# Nanobody design against an Asgard group PqqD family protein

Target, a PqqD family protein or one domain of it: MDLDVRPIHSGQRVGLELSRRQIVLKNEEGDTKEVAPLVYVVWRKCNSENTVNDLIEYCVDRTRKSKEFISGIVFDILKDLKNTGFLEY

Starting nanobody, numbered sequentially rather than by an antibody scheme: EVQLVESGGGLVQPGGSLRLSCAASGRTLRIVAMAWFRQAPGQEREFVAGINLITDSTLYADSVRGRFTNSRDNSKNTLYLQMNSLRAEDTAVYYCAASKNPLKPVLDDEKYYNYWGQGTLVTVSS

Modelled complex:
């Protein structure tokens, strides 16, 4: 994945699933998706101003985990969000 | 790919302690959660303890809270379960499980985990 790309999210936060503390997103196609809080934060930060590298550095700072570990996680998050209609890049 | 090997099971008296280990090997970099489950004879497999490796948050089944502690050694890709104040009802085969899915962690749902060890038997008996 190109680290200089600036992803842009689509859809809206529409609720909270309380039993598992998941955020509910809805895309423009009407599909809903429950996501963990970290996934929601990454999605929200996809605002055409943050590069993929910026997202990785943010998650490294927040989790205090290695860049190698976090990079893979962020790539998986971005790929899943794009494939399910919540992100473009 | 990922292989999980449990060890540390055995025979122990009520009130005793055991420490279980789960060694992860293979392509372990993307493991984002690990857990212990157990299955007693004639019972369904049940959640014991789990850890989110991104956030370091932990979850325990009510039946073991305060007696069991999850921990891990990052340098060895090893998950530990310290079991104290053991009771006869803790007798079971204990399984280690792992997941690479960061999107919707459900630590207490066995369907969340894709990698499983062979199990280690813990017997608590007088």
């Amino acid at each position: 994945m190109d680290l200089d790309v600036r992803p842009i999210h689509s859809g809206q936060r529409v609720g909270l699933e309380l039993s598992r503390r998941q955020i509910v997103l809805k895309n423009e196609e009407g599909d809903t998706k429950e996501v963990a809080p970290l996934v929601y934060v990454v999605w929200r930060k996809c605002n055409s101003e943050n590069t993929v590298n910026d997202l990785i550095e943010y998650c490294v700072d927040r989790t205090r985990k290695s860049k190698e570990f976090i990079s893979g996680i962020v790539f998986d998050i971005l790929k899943d969000l794009k494939n399910t209609g919540f992100l473009e890049y | 790919e990922v292989q999980l090997v449990e060890s540390g099971g055995g025979l122990v008296q009520p009130g005793g302690s055991l420490r279980l280990s789960c060694a992860a090997s293979g392509r372990t970099l993307r493991i984002v959660a690990m857990a212990w489950f157990r299955q007693a004879p004639g019972q369904e497999r049940e959640f014991v303890a789990g850890i989110n490796l991104i956030t370091d948050s932990t979850l325990y089944a009510d039946s073991v809270r305060g007696r069991f502690t999850n921990s891990r050694d990052n340098s060895k890709n090893t998950l530990y379960l310290q079991m104290n104040s053991l009771r006869a009802e803790d007798t079971a085969v204990y399984y280690c499980a792992a997941s690479k899915n960061p999107l919707k962690p459900v630590l207490d749902d066995e369907k969340y985990y894709n990698y499983w060890g062979q199990g280690t038997l813990v017997t608590v008996s007088s």

All structures and binding outcomes here are predictions, with no affinity measurements behind them.

## 1. P105→G + V106→D

With P105→G + V106→D in CDR3, the binder is predicted to track the parent sequence closely, so neither is kept. Binder position 106 trades packing against target R20 for a salt bridge with it, while binder K104 loses its salt bridge to target E34. Gain and loss may cancel.

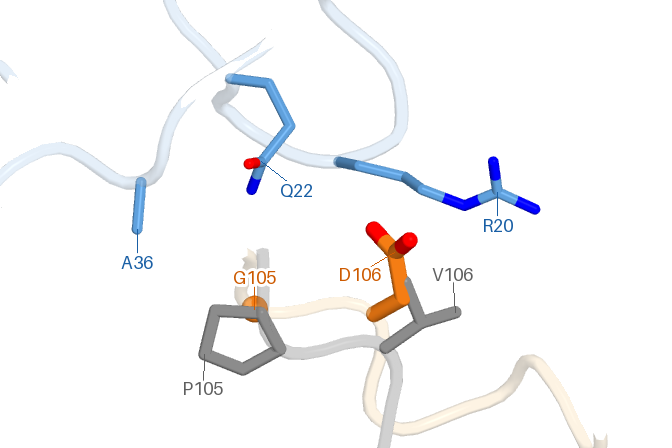
P105→G + V106→D near target R20, Q22 and A36, with old side chains gray, new ones orange and target residues blue. Dashes in these pictures mark polar contacts in a single prediction; some don't hold up in repeat predictions, and the text doesn't count them.

## 2. L103→F

The L103→F variant is expected to associate less readily than the parent sequence and is dropped. This CDR3 residue keeps its backbone hydrogen bond to target A36 and its packing on I77 and D80, but leaves V39 for D76. The ring may fit the hydrophobic site poorly.

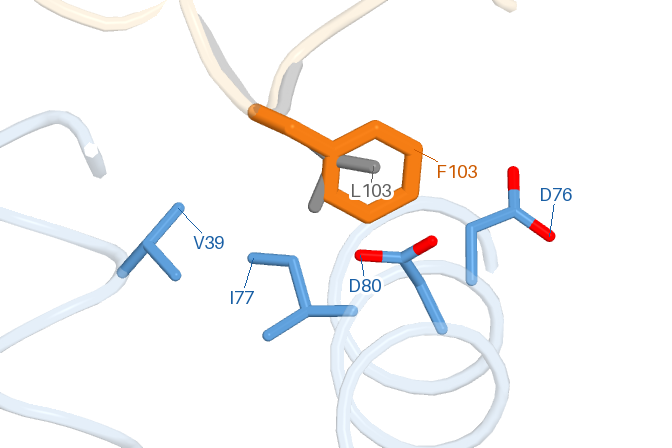
L103→F with target V39, D76, I77 and D80.

## 3. L29→H + I31→M

All told, L29→H + I31→M binds more weakly in the model and is discarded. In CDR1, L29 rests on target E68 and F69, whereas histidine only grazes F69. Position 31 has little contact either way. Lost packing is a plausible cause, though neither mutation is tested alone.

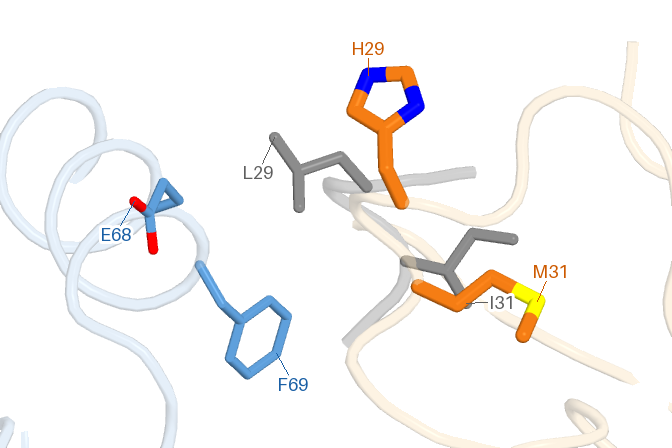
L29→H + I31→M with target E68 and F69.

## 4. P105→G + K111→S

P105→G + K111→S is predicted to improve binding, and this variant becomes the parent sequence. Neither new CDR3 residue touches the target steadily. However, binder K104 gives up target E34 for a backbone hydrogen bond to Q22, which binder V106 now also contacts. The loop may settle differently, but neither mutation can be credited separately.

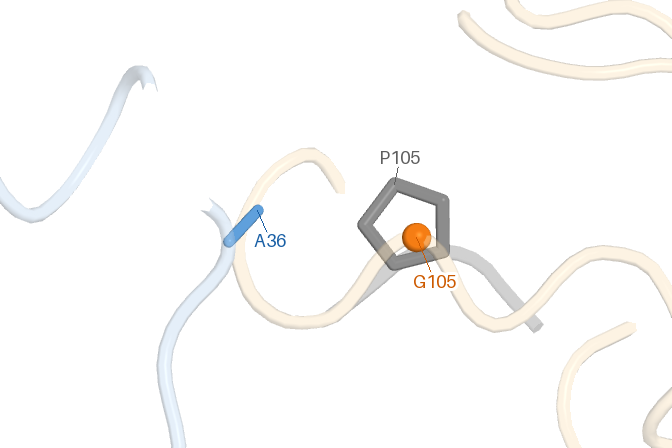
P105→G with target A36.

## 5. L53→Y

The predicted verdict on L53→Y in CDR2 is improved binding, and it is carried forward. Both leucine and tyrosine merely brush target K65 and F69, and binder L103 loses its packing on target I77. The contacts do not explain the gain.

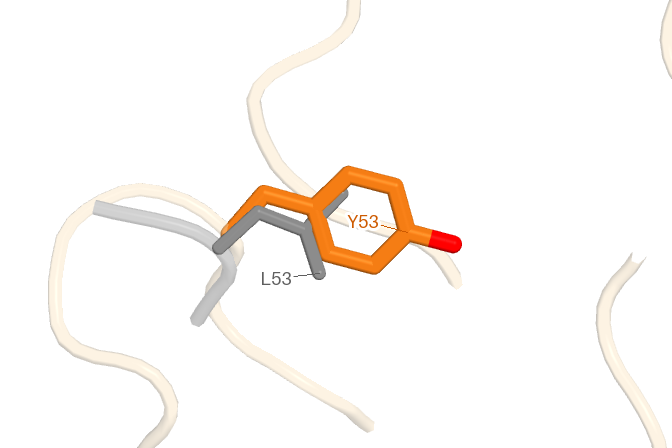
L53→Y, with no target residue close enough to draw.

## 6. L29→P + L103→R

With L29→P + L103→R, the binder is predicted to fall far below the parent sequence, which stays. No reliable bound arrangement emerges. Arginine brings a charge where L103 meets hydrophobic target V39, and proline may distort CDR1. Either could be responsible.

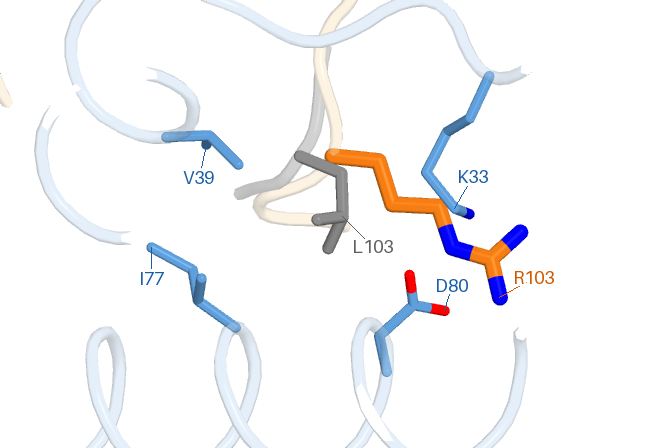
L103→R overlaid on the parent's pose, with target K33, V39, I77 and D80.

## 7. R30→Q + P102→E

The R30→Q + P102→E variant is expected to associate far less readily and is set aside. Its placement on the target is uncertain. Glutamine cannot reproduce the salt bridge from CDR1's R30 to target D76. In CDR3, glutamate puts a negative charge where P102 lies against target I73, I77 and the acidic D76.

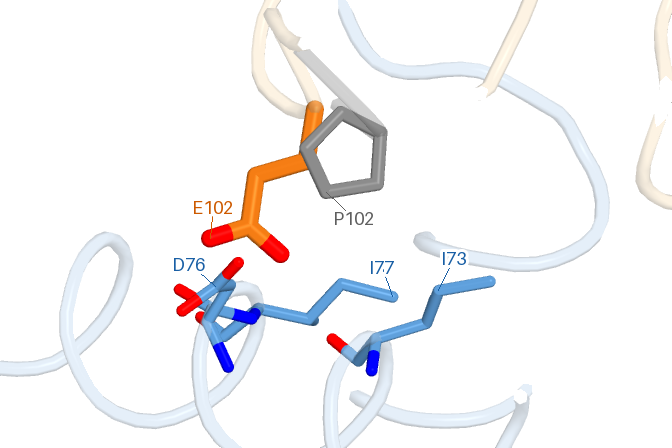
P102→E overlaid on the parent's pose, with target I73, D76 and I77.

## 8. V106→N

Overall, V106→N binds more weakly in the model and is not kept. Valine packs against target R20 and Q22, but asparagine hardly reaches them, and binder K104 loses its hydrogen bond to Q22. Binder L103 regains target I77, apparently without making up the loss.

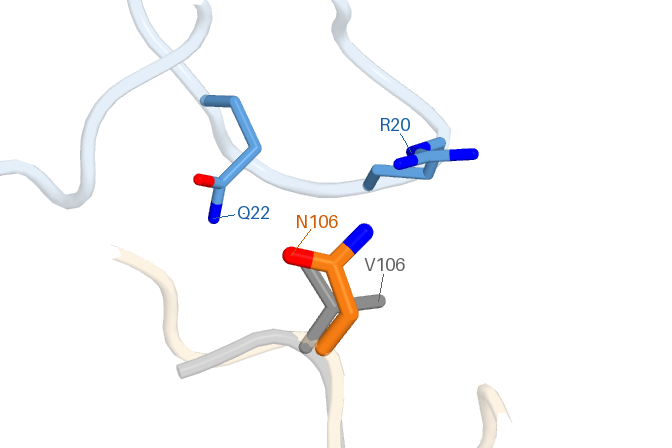
V106→N with target R20 and Q22.

## 9. Y53→W + N101→D

Y53→W + N101→D is predicted to impair binding, so the parent sequence stands. Tryptophan, like tyrosine, only skims target K65 and F69, and CDR3 position 101 has no lasting contact in either form. The contacts offer no explanation.

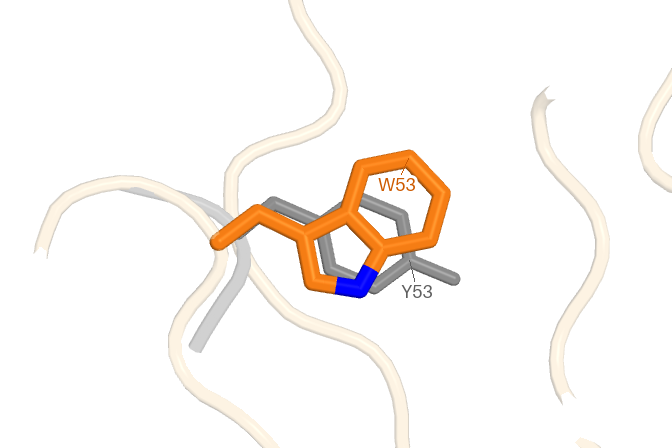
Y53→W, with no target residue near enough to show.

## 10. V106→R

For V106→R, the computed verdict is worsened binding, and valine stays. Arginine still packs on target R20 but sets a positive charge beside it, so repulsion is a likely contributor. Nearby, binder P102 loses target I77, while binder L103 trades V39 for I77.

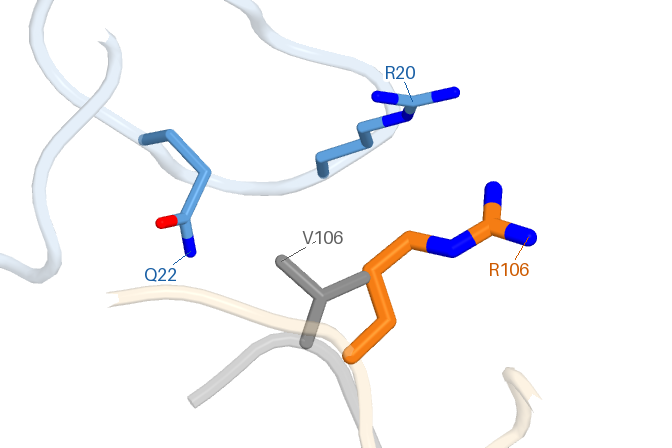
V106→R with target R20 and Q22.

## 11. I54→Q + D56→P

Carrying I54→Q + D56→P, the binder is predicted to underperform the parent sequence by a wide margin, and the pair is dropped. The model finds no dependable pose. These CDR2 mutations replace the hydrophobic side chain on target F69 and I73 and remove the salt bridge to K65. Their effects cannot be separated.

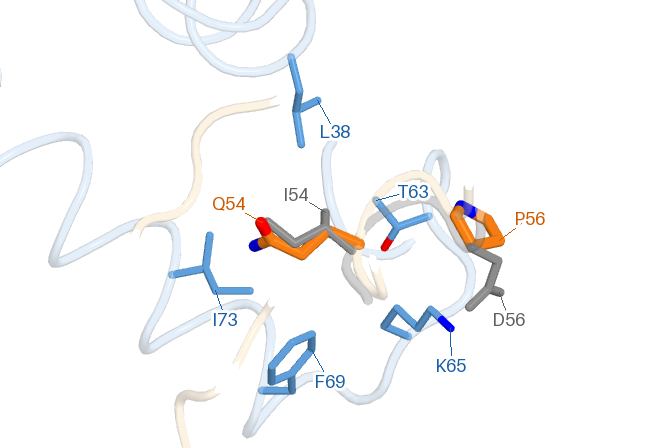
I54→Q + D56→P overlaid on the parent's pose, with target L38, T63, K65, F69 and I73.

## 12. L103→F

On the current parent sequence, L103→F is expected to associate far less readily and is discarded. Phenylalanine again keeps the backbone bond to target A36 and lies against D76, I77 and D80 while missing V39. The repeat suggests that this site prefers an aliphatic shape.

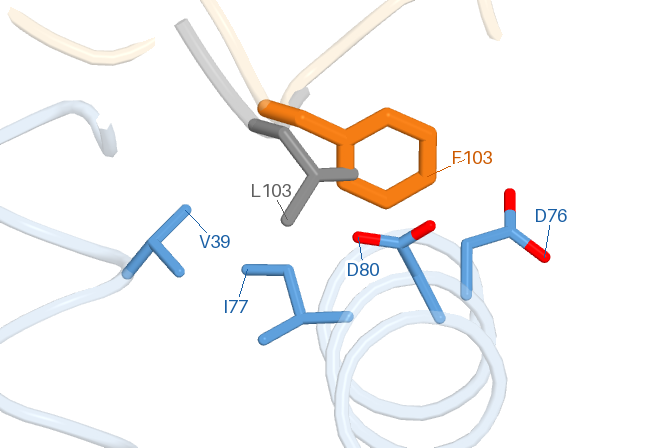
L103→F beside target V39, D76, I77 and D80.

## 13. L103→I + K104→R

Taken together, L103→I + K104→R binds more strongly in the model and becomes the parent sequence. Isoleucine retains target A36, V39 and D80 and adds packing on V35 and I77. Position 104 loses its hydrogen bond to target Q22 and remains near the like-charged R20, which now forms a salt bridge with binder D108. Fuller hydrophobic packing may help, but neither mutation is isolated.

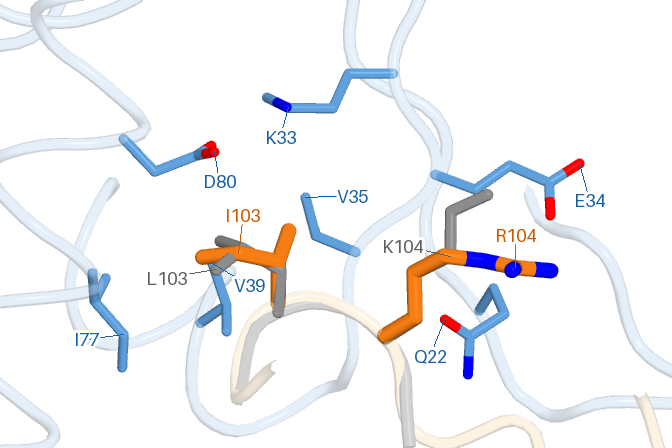
L103→I + K104→R with target Q22, K33, E34, V35, V39, I77 and D80.

## 14. L29→K + R104→Y

L29→K + R104→Y is expected to impair binding and is not adopted. Lysine adds a salt bridge to target E68, and tyrosine gains a backbone hydrogen bond to Q22 and packing on E34. However, binder V32 loses target F69 and I73, and binder D108 loses R20. These indirect losses may outweigh the new contacts.

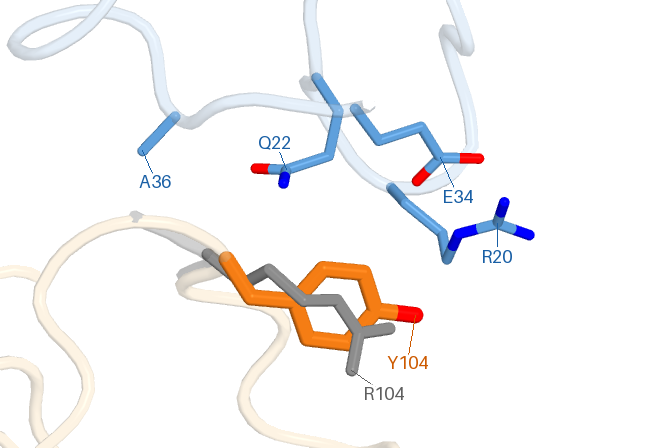
R104→Y with target R20, Q22, E34 and A36.

## 15. V106→D

The predicted verdict on V106→D alone is steady binding, so the parent sequence is unchanged. Aspartate packs on target R20, this time without a salt bridge, and loses Q22. Binder D108 also loses its bridge to R20. A charge complementary to R20 may explain why aspartate is tolerated where asparagine and arginine are not.

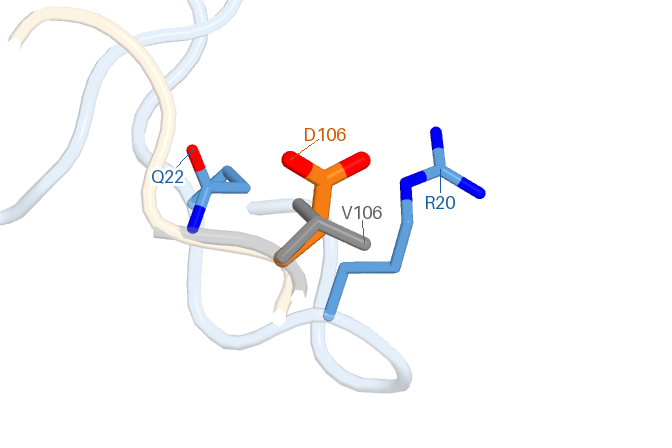
V106→D with target R20 and Q22.

## 16. L29→M + I103→F

With L29→M + I103→F, the binder is predicted to trail the parent sequence badly, and both are dropped. Methionine preserves the packing on target E68, while phenylalanine abandons V35 and V39 and picks up D76. Given variants 2 and 12, the ring is the likelier cause.

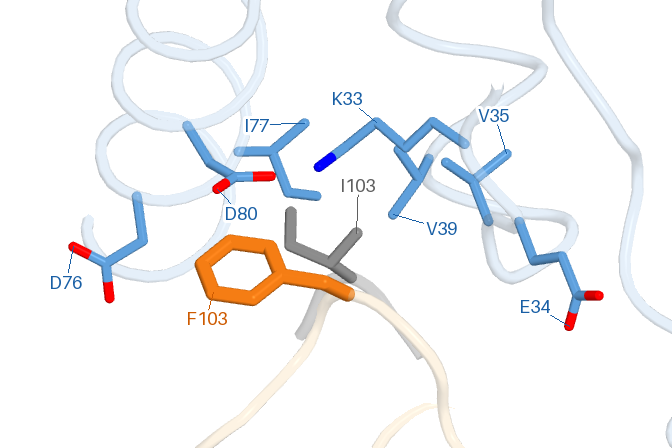
I103→F with target K33, E34, V35, V39, D76, I77 and D80.

## 17. Y53→L + T55→D

The Y53→L + T55→D variant is expected to associate about as readily as the parent sequence, which is retained. Position 53 still only grazes target K65 and F69, and 55 makes no stable contact. Aspartate might offset the loss of tyrosine, but the contacts cannot tell.

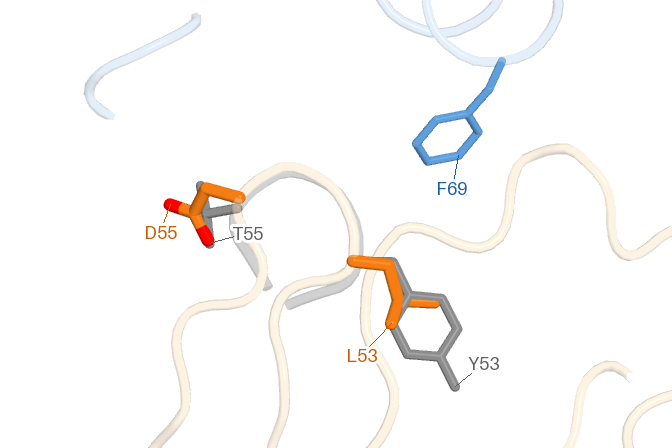
Y53→L + T55→D with target F69.

## 18. R30→K + I103→V

All told, R30→K + I103→V binds far more weakly in the model and is discarded. No trustworthy pose is found, although both substitutions are conservative. Lysine may not match arginine's reach to target G72 and D76, and the smaller valine may underfill the site at V35, V39 and I77.

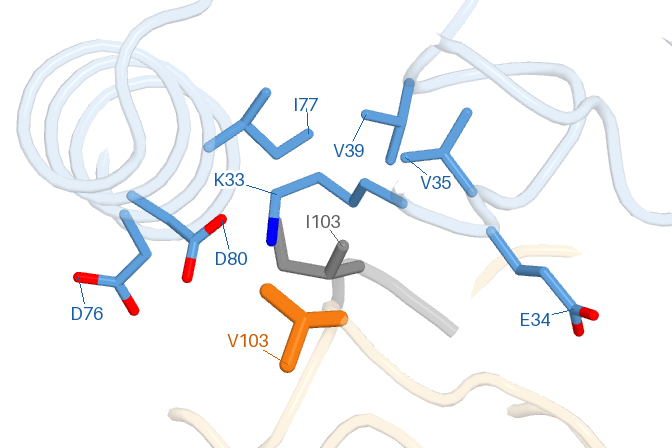
I103→V overlaid on the parent's pose, with target K33, E34, V35, V39, D76, I77 and D80.

## What the predictions favor

The best design is variant 13, which carries L53→Y + L103→I + K104→R + P105→G + K111→S. It has a confidently modelled interface and is predicted to bind far better than the start.

Final sequence: EVQLVESGGGLVQPGGSLRLSCAASGRTLRIVAMAWFRQAPGQEREFVAGINYITDSTLYADSVRGRFTNSRDNSKNTLYLQMNSLRAEDTAVYYCAASKNPIRGVLDDESYYNYWGQGTLVTVSS

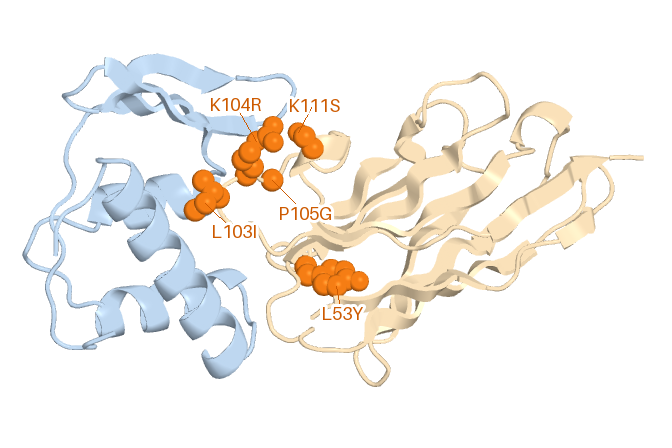
The final complex, with the target pale blue, the binder pale orange and side chains that differ from the start as orange spheres.

The predictions favor leucine or isoleucine at binder position 103, with isoleucine in the best design. It packs on target V35, V39, I77 and D80, and its backbone bonds to A36. Along the target's E68–D80 helix, the favored design keeps nonpolar binder residues: L29 on E68, V32 and I54 on F69 and I73, and P102 on I73 and I77.

Complementary charges surround this packing. Binder R30 pairs with target D76, binder D56 with K65, and binder D108 and D109 with R20. Beside target R20, binder position 106 accepts valine or aspartate.

The predictions disfavor phenylalanine at 103 and asparagine or arginine at 106. They also argue for caution at 29, 30, 54, 56 and 102, and with arginine or valine at 103, although those changes are tested only in pairs. An added salt bridge does not ensure better predicted binding, especially when hydrophobic packing is lost elsewhere.